# Nanobody mutations against a DUF192 domain-containing protein

The target is a DUF192 domain-containing protein from Pseudidiomarina.

Target sequence: MFRTKHTLASVLLLACGYLAPLHVQAQTDCTTDADNQCSYQTTQLCIADVPGATPMQVEIADTFGKRARGLMHRDGLPTHQGMWFLYDSERPGYSGFWMYNTRIPLDIAYLDEDLRVVKTFTMQPCTSVNPRNCPSYKPGANYWSALEMSAGYFDQYGITSGTQLQLCD

Starting nanobody: QVQLQESGGGLVQPGGSLRLSCAASGFTFRHFNMYWVRQAPEKGLEWVSTINRLGVLYYYKDSVKGRFTVSRDNAKNTLYLQMNSLKPEDAAQYYCARTEAWSELILYRGQGTQVTVSS

Nothing here has been measured: all structures and effects on binding are a model's predictions.

## The CDR3 and CDR2 loops

What does I106W, a bulkier residue in the binder's CDR3, do?

Prediction: The mutation is deleterious, so the starting design remains the incumbent, the best so far. Binder I106 makes a backbone-to-backbone hydrogen bond with target L12, whereas the variant cannot be placed reliably on the target. The large indole may hinder that close approach.

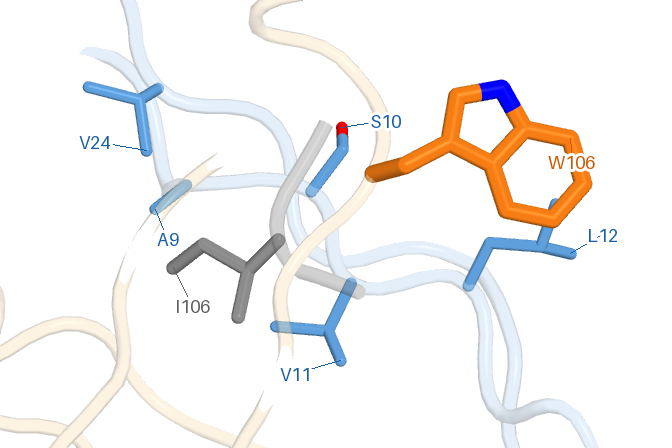
I106W laid onto the earlier pose, with the old side chain gray, the new one orange and target A9, S10, V11, L12 and V24 blue. The close-ups each come from a single predicted structure, whose polar contacts are dashed; the text follows the consensus of the predictions, so the two can differ.

How does Y58P, a proline in CDR2, fare?

Prediction: The modelled interaction gets weaker. The backbone of binder Y58 hydrogen-bonds to target Q41, and with proline no dependable pose emerges. Proline lacks an amide hydrogen and restricts the backbone, either of which could disturb this bond.

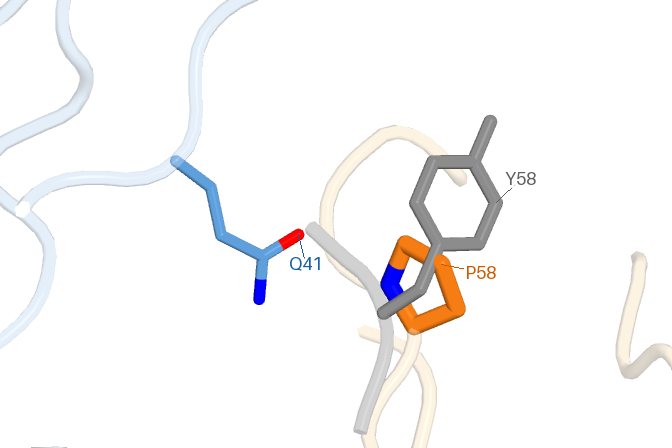
Y58P beside target Q41.

What happens when W102D replaces a CDR3 aromatic with a small acid?

Prediction: The mutation is beneficial, and this variant becomes the incumbent. Binder W102 has no consistent partner, while D102 brushes target S89 in a shifted pose. So light a contact explains little, though aspartate may suit these polar surroundings better than a large ring.

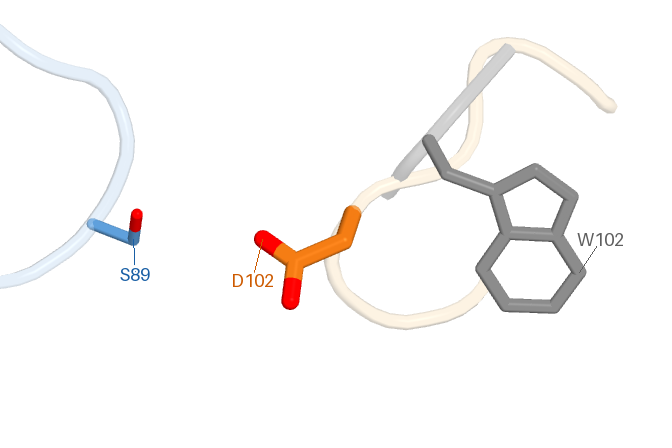
W102D beside target S89.

What comes of pairing L54H in CDR2 with I106R in CDR3?

Prediction: The modelled interaction gets much weaker. In the incumbent, binder L54 rests against target W84 and L86, and binder I106 now lies against target L19 and L22. The variant has no trustworthy placement. Both mutations bring polar groups to hydrophobic surfaces, so either could be responsible.

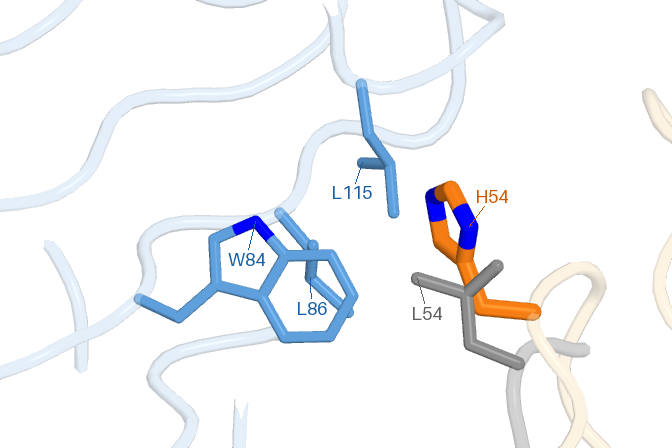
L54H with target W84, L86 and L115.

## CDR2 near target D62

How do L57Q and Y59R, both in CDR2, perform together?

Prediction: The pair is strongly deleterious. Binder L57 sits against target Q41, I60 and D62, and binder Y59 hydrogen-bonds to that same aspartate. Arginine might seem a natural partner for an acid, yet the model cannot settle on a pose. The two mutations' effects cannot be separated.

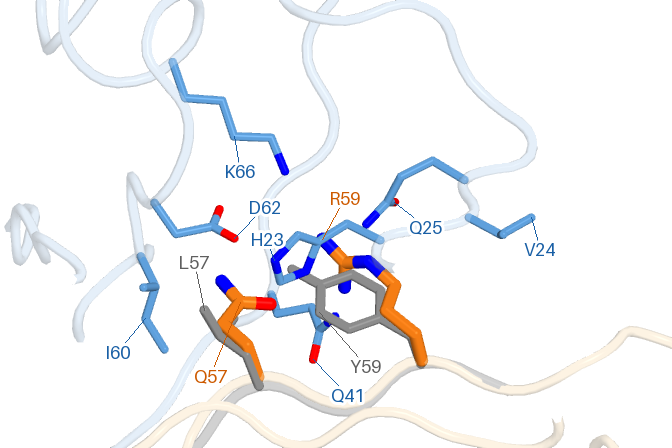
L57Q and Y59R laid onto the earlier pose, near target Q41, I60, D62 and K66.

What about Y59N alone, a shorter polar side chain?

Prediction: A weaker modelled interaction results. The hydrogen bond from binder Y59 to target D62 disappears, and N59 finds no lasting partner. The pose shifts, and binder Y58 loses its backbone bond to target Q41. Asparagine is probably too short to stand in for tyrosine.

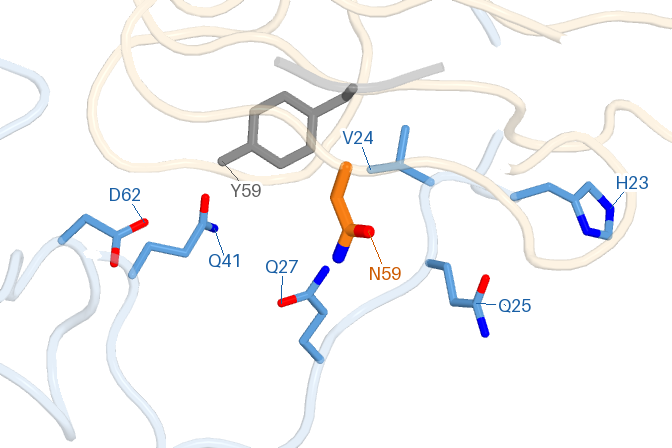
Y59N with target residues including Q27, Q41 and D62.

## CDR1 and CDR3

What follows from Y35F in CDR1 together with L105R in CDR3?

Prediction: This combination is deleterious. Neither position holds a steady target contact before or after, so local contacts do not explain the result. As the binder shifts, its H31 gains packing against target E113, but its R53 loses a hydrogen bond to the backbone of target W144. The cost may be indirect.

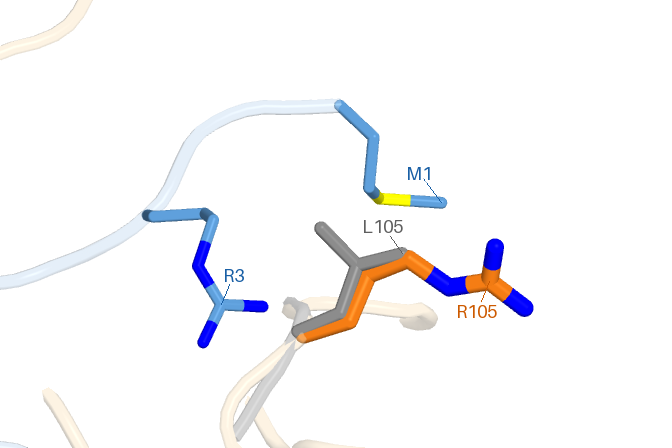
L105R near target M1 and R3, with the old binder laid onto the new pose.

How does CDR3 respond to A101P with E104L?

Prediction: The modelled interaction gets stronger, and both mutations join W102D in the incumbent. Binder A101 has no regular partner, whereas P101 leans on target D88. Binder E104 only grazes target P21 and L22, whereas L104 packs against target V24. Proline may steady the loop and leucine may better match this nonpolar stretch, but neither can be credited alone.

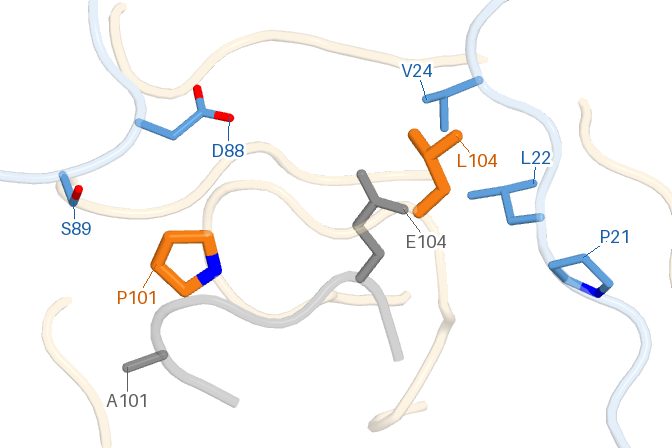
A101P and E104L with target P21, L22, V24, D88 and S89.

## CDR2 and binder position 35

What is the effect of L54D, an acid in CDR2?

Prediction: It is strongly deleterious. Binder L54 packs against target W84 and L86, and the aspartate variant yields no credible pose. Burying a charge against these hydrophobic strand residues is probably costly. The earlier variant containing L54H fits a need for nonpolar character here, and L54D isolates the position.

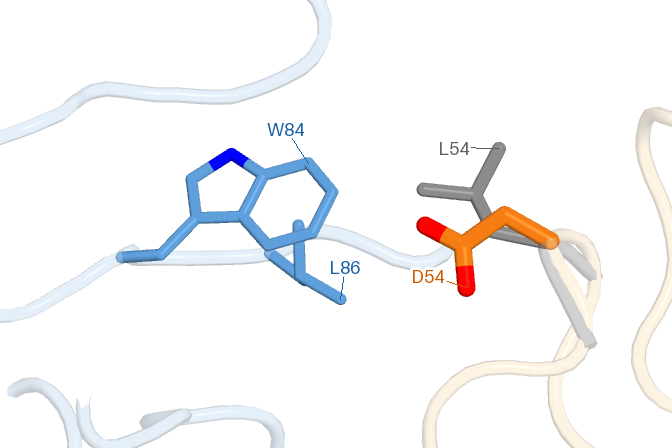
L54D laid onto the earlier pose, beside target W84 and L86.

What if CDR2 carries both R53I and Y59H?

Prediction: The modelled interaction becomes far weaker, and the binder's placement is uncertain. In the incumbent, binder R53 hydrogen-bonds to the backbones of target Y87 and W144 and lies against the latter, while binder Y59 bonds to target D62. Isoleucine's side chain cannot donate hydrogen bonds, and histidine has less reach than tyrosine. Either or both may matter.

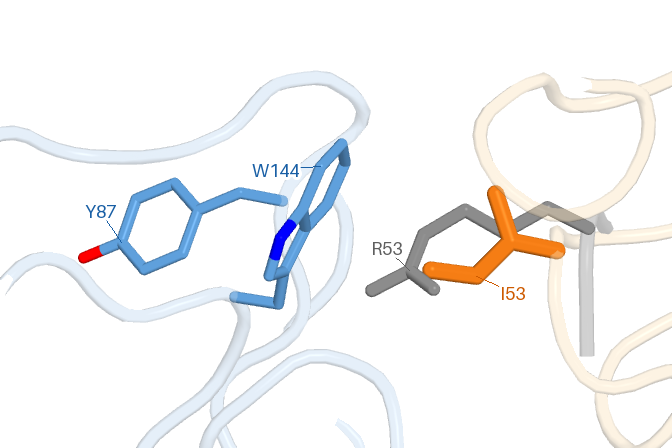
R53I with target Y87 and W144.

How does Y35F in CDR1 fare alongside L57H in CDR2?

Prediction: Together they are deleterious. Binder Y35 now contacts target V24, as does F35. Binder H57 keeps leucine's contacts with target Q41, I60 and D62, and in the shifted pose both it and binder N52 gain hydrogen bonds to D62. These contacts do not account for the loss: added hydrogen bonds need not improve a design.

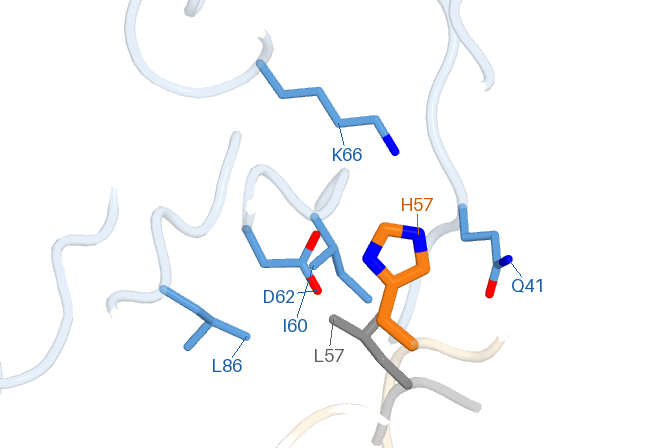
L57H among target Q41, I60, D62, K66 and L86.

What does Y35L, which removes a CDR1 ring, do by itself?

Prediction: It weakens the modelled interaction. Binder Y35 packs against target V24, while L35 only skims target Q25 as the pose moves. The ring may provide the reach needed for V24. Phenylalanine keeps that contact, but it appears only in double mutants, so the hydroxyl's role stays open.

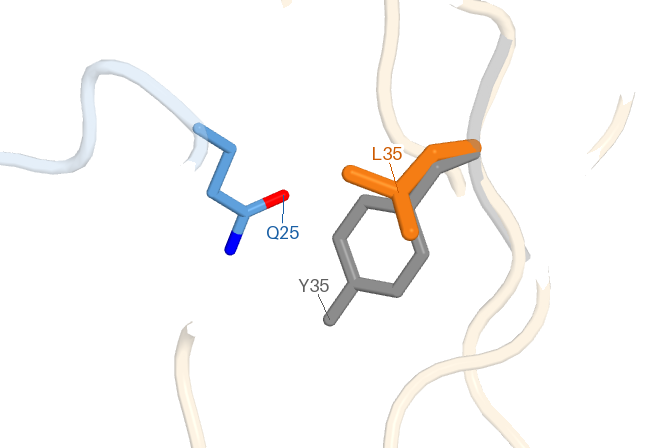
Y35L near target Q25, with the old binder laid onto the new pose.

And R53N, a small neutral amide in CDR2?

Prediction: The mutation is strongly deleterious. Binder R53 reaches the backbones of target Y87 and W144, but the N53 variant cannot be positioned with confidence. Asparagine can also donate hydrogen bonds, so arginine's length, charge or packing against W144 probably matters. The variant containing R53I is consistent with this.

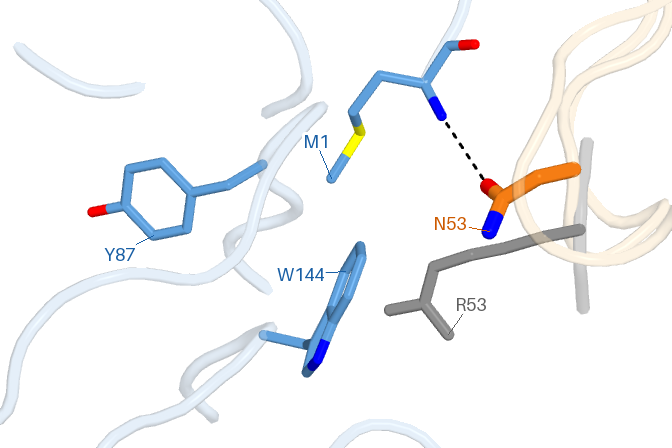
R53N with target M1, Y87 and W144.

## Binder positions 57 and 105

What do two methionines, L57M in CDR2 and L105M in CDR3, change?

Prediction: The pair is about neutral, and the incumbent stays. Although the pose shifts, binder M57 meets target Q41, I60 and D62 just as leucine does. Binder position 105 trades a faint contact with target P21 for one with L22. Similar side chains appear to do similar work.

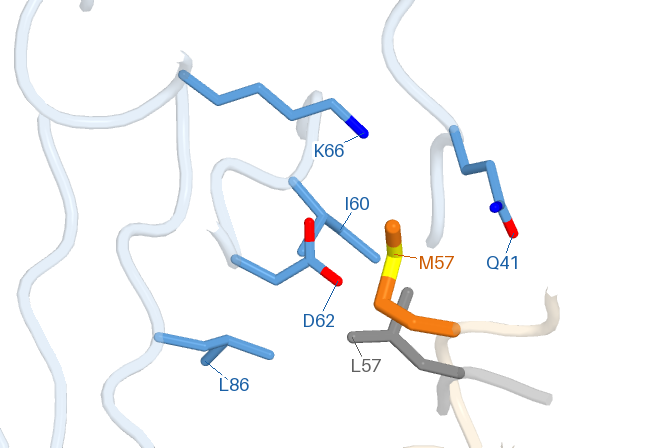
L57M among target Q41, I60, D62, K66 and L86.

What happens when L57G removes that CDR2 side chain altogether?

Prediction: The modelled interaction gets much stronger, making this variant the incumbent. Leucine's packing against target Q41, I60 and D62 gives way to glancing contacts with Q41 and D62. In the shifted pose, binder N52 and Y59 both pack against target D62, and N52 also hydrogen-bonds to it, while binder N33 loses a bond to target D88.

Glycine may supply room or backbone freedom that lets its neighbors close in, which glutamine, histidine and methionine would not. The N52 bond is unlikely to be the whole explanation, since it also forms in the deleterious variant containing L57H.

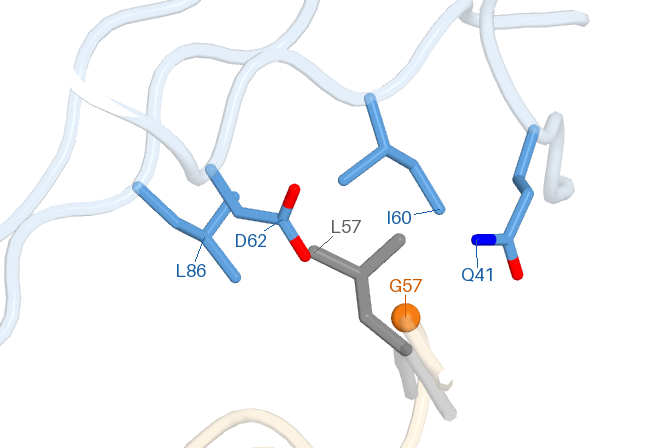
L57G with target Q41, I60, D62 and L86.

## The whole interface

The best design carries L57G, A101P, W102D and E104L. Its predicted interaction is far stronger than the starting nanobody's, and its interface is modelled with confidence.

Final nanobody: QVQLQESGGGLVQPGGSLRLSCAASGFTFRHFNMYWVRQAPEKGLEWVSTINRLGVGYYYKDSVKGRFTVSRDNAKNTLYLQMNSLKPEDAAQYYCARTEPDSLLILYRGQGTQVTVSS

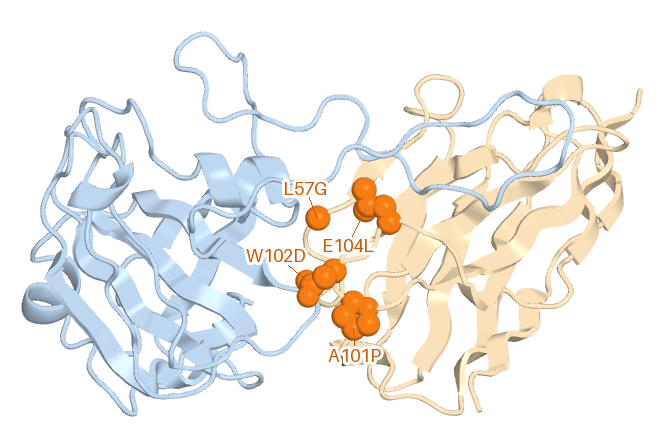
The final complex, with the target pale blue, the binder pale orange and the side chains that differ from the start as orange spheres.

The predictions favor a binder anchored through CDR2. They call for a long hydrogen-bond donor, arginine, at 53 for the backbones of target Y87 and W144, and a hydrophobic leucine at 54 for target W84 and L86. Glycine is preferred at 57, with binder N52 and Y59 engaging target D62 and the backbone of binder Y58 bonding to target Q41. In CDR1, tyrosine is favored at 35 against target V24. Binder R30 and H31 engage target E113, though no variant tests them.

In CDR3, the favored pattern sets nonpolar L104 and I106 along target L22 and V24, adding backbone hydrogen bonds to their packing. Proline at 101 is supported only together with L104. Aspartate suits 102: in the final model it hydrogen-bonds to target S89 and forms a salt bridge with target R91, despite the like charge of target D88 nearby.

The predictions disfavor an acid at binder position 54, shorter side chains at 53 or 59, proline at 58, leucine at 35 and tryptophan at 106.